The target is the SecDF P1 head subdomain domain-containing protein from Rhodoplanes.

Target sequence: MRLVVLLAAGTSAAVAEPIWLEVSQAIYGTDQRSGQAVVNFILTTAGREVFARFTAENVGRRIDIRVDGRTMLRPVVREAVNGGVGQIPVATVDEGRVLARRLGAEGARLEVEAAE

Starting nanobody, numbered sequentially along the chain: EVQLQASGGGLVQPGGSLRLSCAASGIISSILYMSWYRQAPGKQREVVATISSTGRTRYQDSVEGRFTISRDMAKNTVYLQMNSLKPEDTAVYFCNAVLFRPGFPRYWGQGTQVTVSS

Modelled complex:
Amino acid sequence: MRLVVLLAAGTSAAVAEPIWLEVSQAIYGTDQRSGQAVVNFILTTAGREVFARFTAENVGRRIDIRVDGRTMLRPVVREAVNGGVGQIPVATVDEGRVLARRLGAEGARLEVEAAE
Amino acid sequence: EVQLQASGGGLVQPGGSLRLSCAASGIISSILYMSWYRQAPGKQREVVATISSTGRTRYQDSVEGRFTISRDMAKNTVYLQMNSLKPEDTAVYFCNAVLFRPGFPRYWGQGTQVTVSS
């Protein structure tokens, strides 16, 4: 008898607390290739160093990228990200504008955590 | 290793104020940021406020405007000033530090109880 513990319940919950990334600015726009609304974020010097170490430690793993506690993406890390920039796809240009304003504001919570 | 000593909890009436303190000692030069968390009975532990080594702060929406996190660099102590307290703020409060070292190790202080009731 095996208890398929509903895998979802046990695995993600055991992951450590997320790591805060300090944002310098965020800019909404449209990806020319797909037409997808996006937000581009730029980290502070401190945020860049944290994200570089975090991604270096998680190459080959899926990570969670969250804003104010809500998951925005779950990419697989292909290699360390040393440039301190990233992109978040959003559904509409209006959502991009709101998210960019939020990410640039004092107190915004851009966070990363290993998912697997 | 980092040790965190939290204090300042107590019983207050709604609308009252408390100030929590978290003194850090040990190998503290690597601290990226320190946070206050709280946990009410039957609920998940949640972050309340965070302050970075560069002085940036963030707050949970429900406490913004009422709580202020600050630090005293000389004493290596982080404070949480809690004003306009509500019964919903009743919880055990914990301080936490995250270090800029491999694996991003975290250290927790002992909890301090805050109770807001008439």

Every structure and effect described here comes from a computational prediction of the interface, not from a measurement.

Problem: With the starting nanobody as the baseline, what does Y33->I/S52->F do?

Solution: This candidate ranks far worse. Y33 in CDR1 and S52 in CDR2 both rest against target W20, with Y33 hydrogen bonding to its backbone and S52 to target E22. The mutant cannot be placed reliably, but neither new side chain can form hydrogen bonds, a plausible cost.

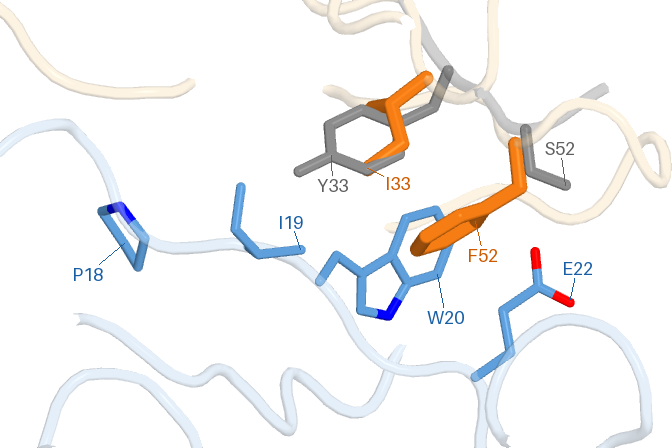
Y33->I/S52->F beside target W20 and E22, with old side chains gray, new ones orange and target residues blue. Each close-up shows one of several predicted models, with close polar atoms joined by dashes; only those that persist from model to model count as bonds in the text.

Problem: How does Y33->W/F104->V compare with the baseline?

Solution: It is predicted to bind much more weakly. F104 in CDR3 nestles among target I19, V50, R53 and F54, a largely nonpolar patch. Valine may be too short to fill it, and tryptophan may not reproduce Y33's hydrogen bond. Without a dependable model of the complex, either remains possible.

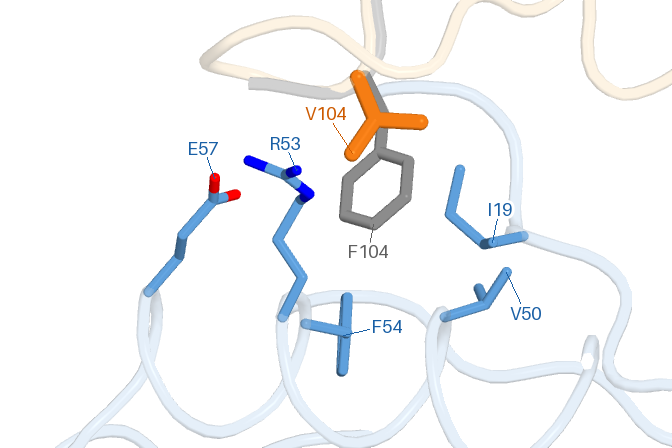
F104->V among target I19, V50, R53 and F54.

Problem: What follows from L32->A/F100->Y?

Solution: The pair is predicted to be severely damaging. L32 in CDR1 touches target V50, and F100 in CDR3 lies along the target helix at E49, V50 and R53. Alanine offers less nonpolar surface, while tyrosine adds a hydroxyl that may fit poorly, though the new contacts are uncertain.

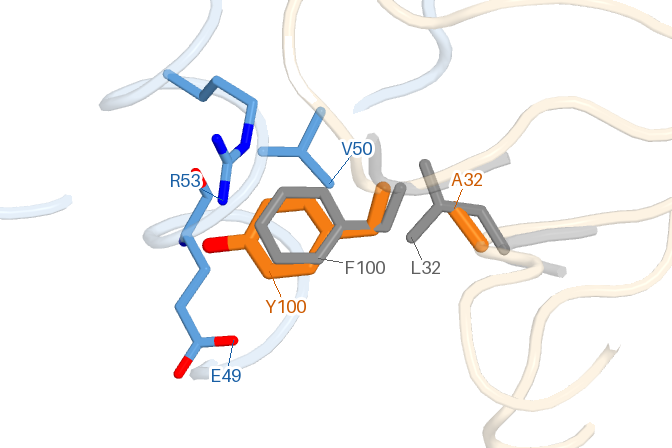
L32->A/F100->Y near target E49, V50 and R53.

Problem: How does T50->H/R106->K fare?

Solution: It ranks worse. In CDR2, H50 keeps threonine's contact with target W20, reaches R109 and hydrogen bonds to E111. The binder shifts, gaining some polar contacts, but its R58 loses a salt bridge to that same glutamate. In CDR3, K106 still touches target E17 but lacks arginine's hydrogen bonds to the E17 and P18 backbone. Lysine's single amino group may be a poor substitute for the branched guanidinium.

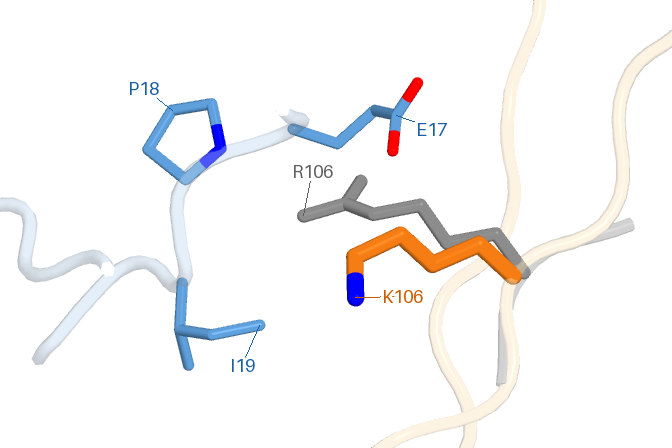
R106->K beside target E17, P18 and I19.

Problem: What happens with P102->E/R106->K, both in CDR3?

Solution: Much weaker binding is predicted. P102 only grazes target R53 and E57, but its rigid ring may shape the loop, and glutamate could repel E57. Lysine again puts R106's hydrogen bonds at risk. No trustworthy arrangement emerges to distinguish these explanations.

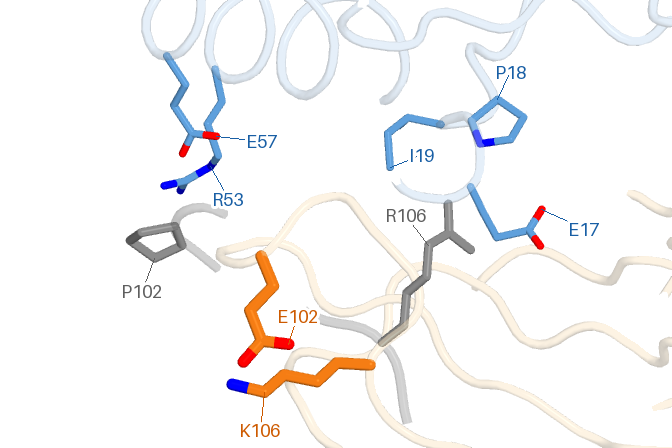
P102->E/R106->K with target E17, P18, R53 and E57.

Problem: Where does T54->Y/P102->V rank?

Solution: It ranks far worse than the baseline. In CDR2, T54 brushes target E22, whereas Y54 leans on target A46, and nearby binder R56 loses its hydrogen bond to the target V23 backbone. V102 stays as peripheral as proline. The bulky tyrosine may disturb CDR2, or losing proline may loosen CDR3.

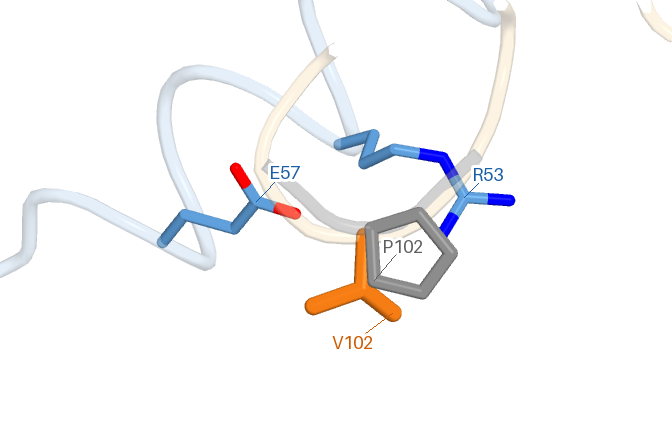
P102->V near target R53 and E57.

Problem: What is the effect of R58->Y/G103->S?

Solution: The pair is predicted to be advantageous and becomes the baseline. In CDR2, R58 forms a salt bridge with target E111 but sits close to the positive target R109. Tyrosine gives up the bridge and a contact with target G107, yet still lies against W20 and R109, presumably without the repulsion. Binder V47 and T50 now also engage R109, and binder D61 pairs with target R102. In CDR3, S103 keeps glycine's backbone hydrogen bond to target E57. Charge relief is a plausible explanation, although neither mutation is tested alone.

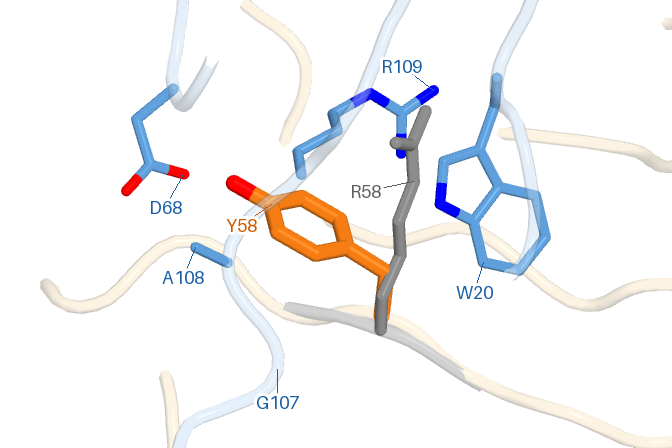
R58->Y beside target W20, G107 and R109.

Problem: On this new baseline, what does F100->Y/F104->Y do?

Solution: It is predicted to be highly damaging. Both phenylalanines cover the target helix around V50 and R53, and each mutation adds only a hydroxyl. The candidate's placement is unreliable, but burying polar groups without partners would be costly on such a surface.

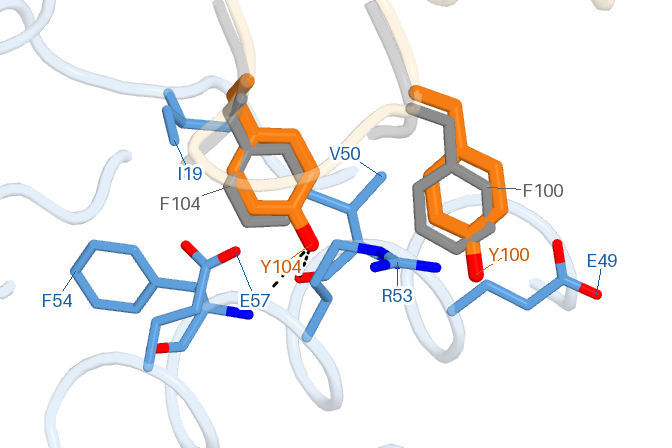
F100->Y/F104->Y against target I19, V50, R53 and F54.

Problem: How does the binder respond to V98->F/Y107->Q in CDR3?

Solution: It ranks much worse. V98 hardly reaches target I19, Y107 has no lasting target contact, and the mutant has no convincing bound structure. The contacts do not explain this result, though both residues might support the loop's shape.

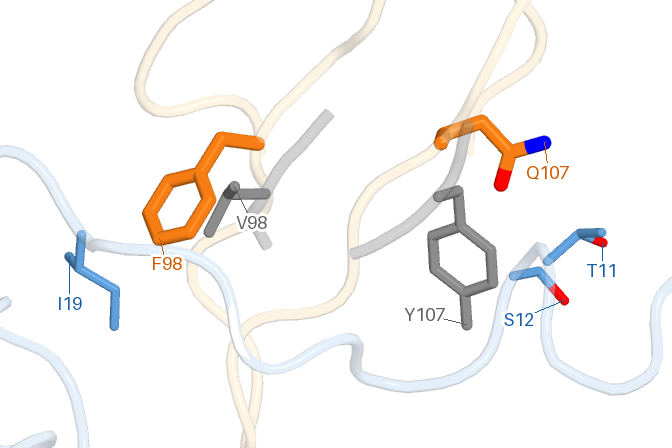
V98->F/Y107->Q with target T11, S12 and I19.

Problem: What comes of R56->N/S103->I?

Solution: This candidate is predicted to bind far more weakly. R56 stretches across target E22 and T44 to hydrogen bond with the V23 backbone, a reach asparagine probably lacks. S103 bonds through its own backbone, which branched isoleucine might distort. Both ideas rest on the baseline, since the new geometry is unresolved.

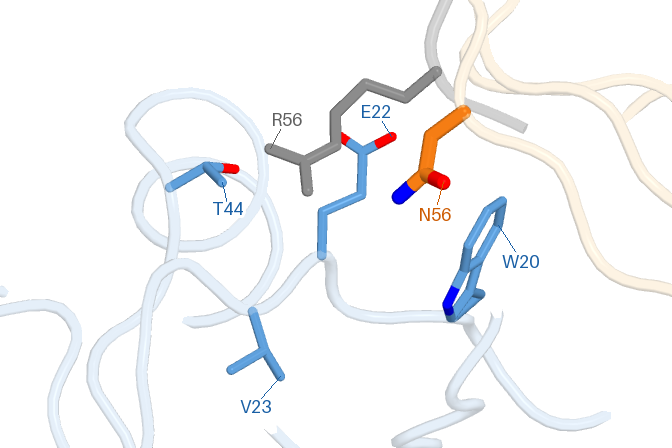
R56->N near target E22, V23 and T44.

Problem: How does L32->W/N96->F compare?

Solution: It is predicted to be tolerated, ranking about level, so the baseline stays. W32 keeps leucine's contact with target V50 and adds E22 and A46. In CDR3, F96 reaches target E17, where asparagine has no steady partner. Binder R106, however, loses its packing against target E17 and its bond to P18, so gains and losses may cancel.

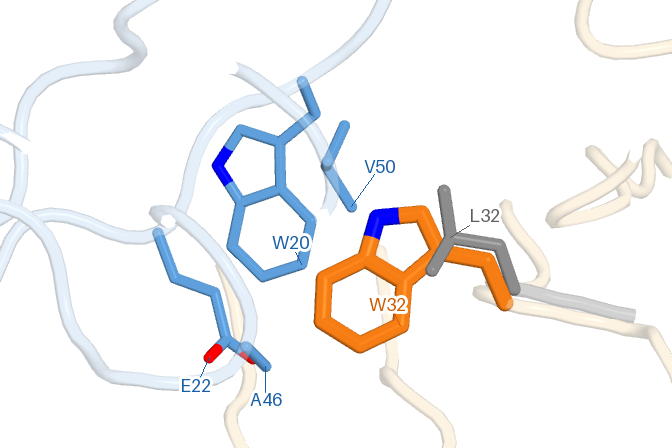
L32->W beside target E22, A46 and V50.

Problem: What about N96->R/F104->L?

Solution: The candidate ranks far worse. Leucine remains nonpolar but lacks the broad ring that F104 sets among target I19, V50, R53 and F54. Arginine also brings bulk and charge to a position with no regular target contact. The complex is too uncertain to show which matters more.

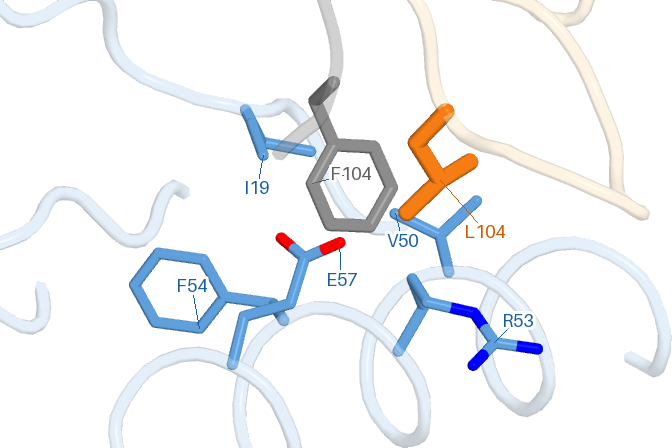
F104->L among target I19, V50, R53 and F54.

Problem: What does S103->H/R106->M change?

Solution: The ranking is essentially unchanged, and the mutations are not kept. H103 preserves the backbone hydrogen bond to target E57, which needs no particular side chain. M106 still lies against target E17 but loses arginine's salt bridge and hydrogen bonds. Those bonds therefore seem dispensable in this pairing, so their loss alone may not explain the lysine candidates.

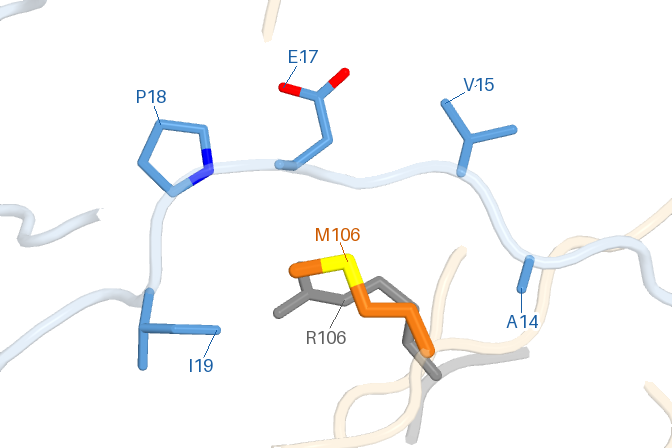
R106->M beside target E17, P18 and I19.

Problem: How does Y33->H/Y58->F fare?

Solution: It is predicted to bind much more weakly. H33 retains the packing and backbone hydrogen bond at target W20, and F58 still meets W20 and R109. The binder shifts, however, gaining contacts through T54 and R56 while losing those from V47 to target R109, D61 to target R102 and R106 to target P18. The mutated residues' own contacts do not account for the drop.

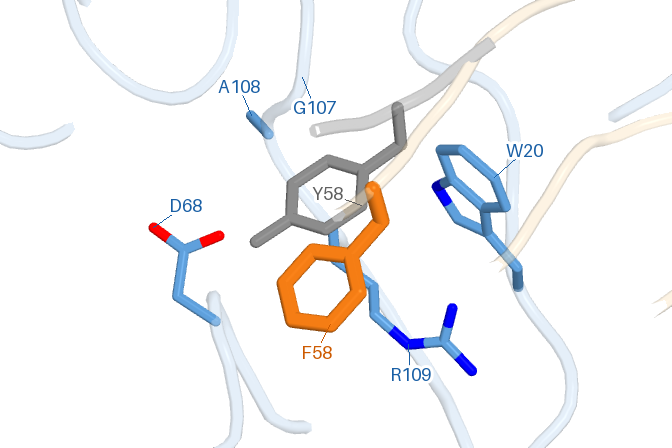
Y58->F near target W20, G107 and R109.

Problem: What results from R101->S/P102->R in CDR3?

Solution: These mutations are predicted to be very damaging. Both positions only skim the target around R53 and E57, before and after, although binder D61 loses its salt bridge to target R102. Local contacts explain little, but this is another setback involving the proline, consistent with a role in shaping the loop.

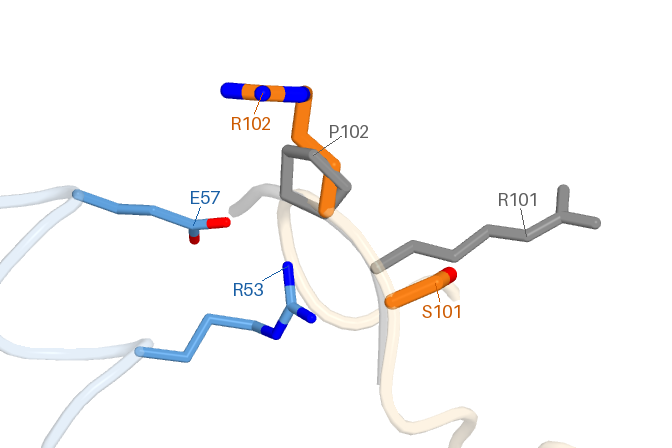
R101->S/P102->R near target R53 and E57.

Problem: What does swapping neighbours, R106->Y/Y107->R, do?

Solution: The swap ranks far worse. It preserves net charge but moves arginine from a position that engages target E17 and P18 to one with no steady partner. No clear binding mode is found. A rigid ring may fit poorly where flexible arginine or methionine can lie along E17.

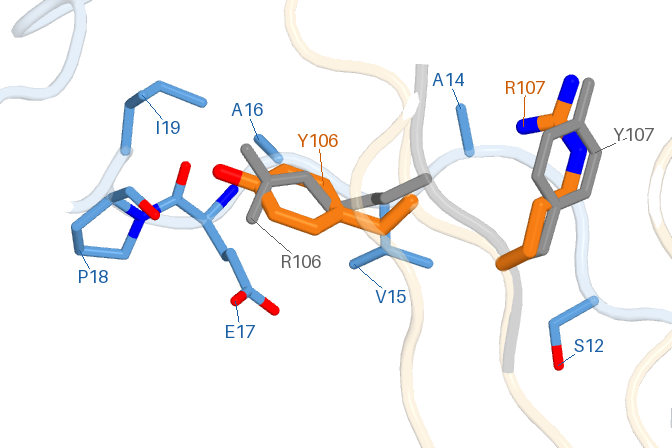
R106->Y/Y107->R with target A16, E17 and P18.

Problem: Where does T50->A/Y58->F rank?

Solution: It ranks better and becomes the baseline. A50 stays against target W20 but gives up threonine's hydrogen bond to R109, while F58 keeps target W20 and R109 and adds G107. The binder resettles: Y33 gains a hydrogen bond to the target P18 backbone, T54 bonds to target E22, and R56 reaches W20. Binder V47 and D61 lose their contacts with target R109 and R102.

Because Y58->F also appears in a much poorer candidate with Y33->H, its partner mutation evidently matters. Trimming both hydroxyls here may let the binder sit more snugly around the target tryptophan.

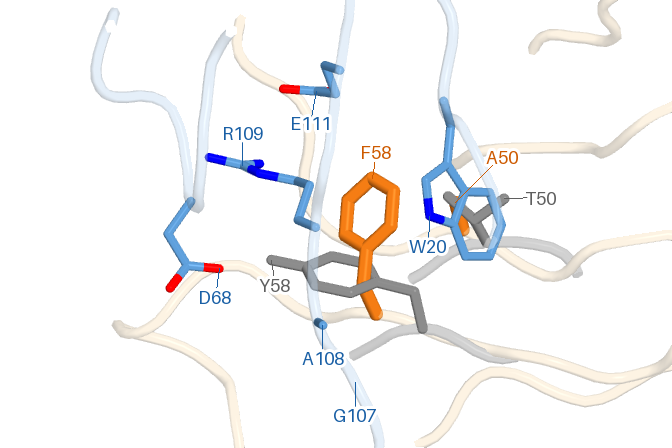
T50->A/Y58->F beside target W20, G107, R109 and E111.

Problem: From this baseline, what does Y33->K/R101->K do?

Solution: Far weaker binding is predicted. K33 forms a salt bridge with target E17 and still touches W20, but loses tyrosine's hydrogen bonds to the P18 and W20 backbone. Binder A50 also leaves W20, and R106 loses its bond to P18. K101, like arginine, only brushes target R53. The new charge pair apparently cannot replace the tyrosine's ring and hydroxyl.

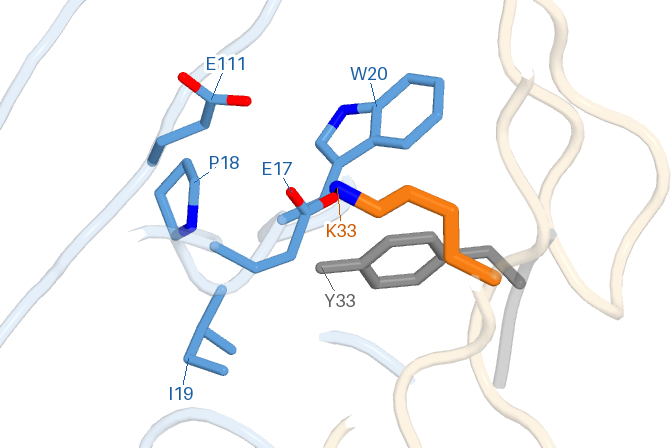
Y33->K among target E17, P18 and W20.

Problem: What is the effect of F100->E/R101->N?

Solution: The pair is predicted to be severely damaging. F100 covers target E49, V50 and R53, and its backbone hydrogen bonds to R53, while R101 is marginal. Glutamate could pair with R53, but it sacrifices the ring and may repel E49. The mutant's position is too doubtful to confirm this.

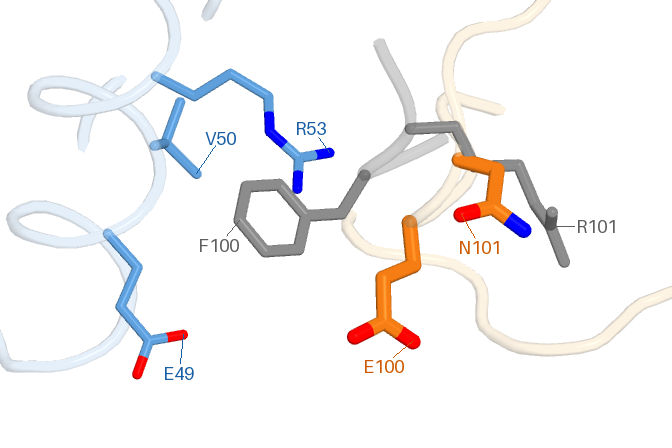
F100->E/R101->N near target E49, V50 and R53.

The best design overall carries T50->A/R58->F/G103->S relative to the starting nanobody, ranks better than it, and has a confidently predicted interface.

Final sequence: EVQLQASGGGLVQPGGSLRLSCAASGIISSILYMSWYRQAPGKQREVVAAISSTGRTFYQDSVEGRFTISRDMAKNTVYLQMNSLKPEDTAVYFCNAVLFRPSFPRYWGQGTQVTVSS

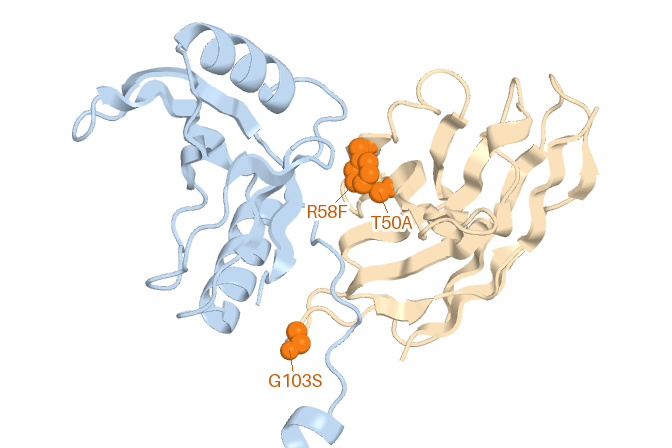
The whole final complex, with the target pale blue, the binder pale orange and the side chains of T50->A/R58->F/G103->S as orange spheres.

The predictions favor a binder that surrounds target W20. That means tyrosine at binder position 33, to pack and to bond with the target backbone, small residues at 50 and 52, and an uncharged aromatic at 58 beside target R109. Binder S52, T54 and the long, positive R56 supply polar partners for target E22, with R56 also reaching the V23 backbone.

On the target helix around V50 and R53, they favor phenylalanines at binder positions 100 and 104, supported by a sizeable nonpolar residue at 32. Position 103 meets target E57 through its backbone and allows some variety. Arginine at 106 suits target E17 and P18, although methionine appears tolerated.

Since the mutations come in pairs, the cautions are inferences: avoid shrinking either CDR3 phenylalanine or making it polar, replacing Y33, or placing positive charge beside target R109. The predictions also favor leaving binder V98, R101, P102 and Y107 alone, even though they make little contact with the target.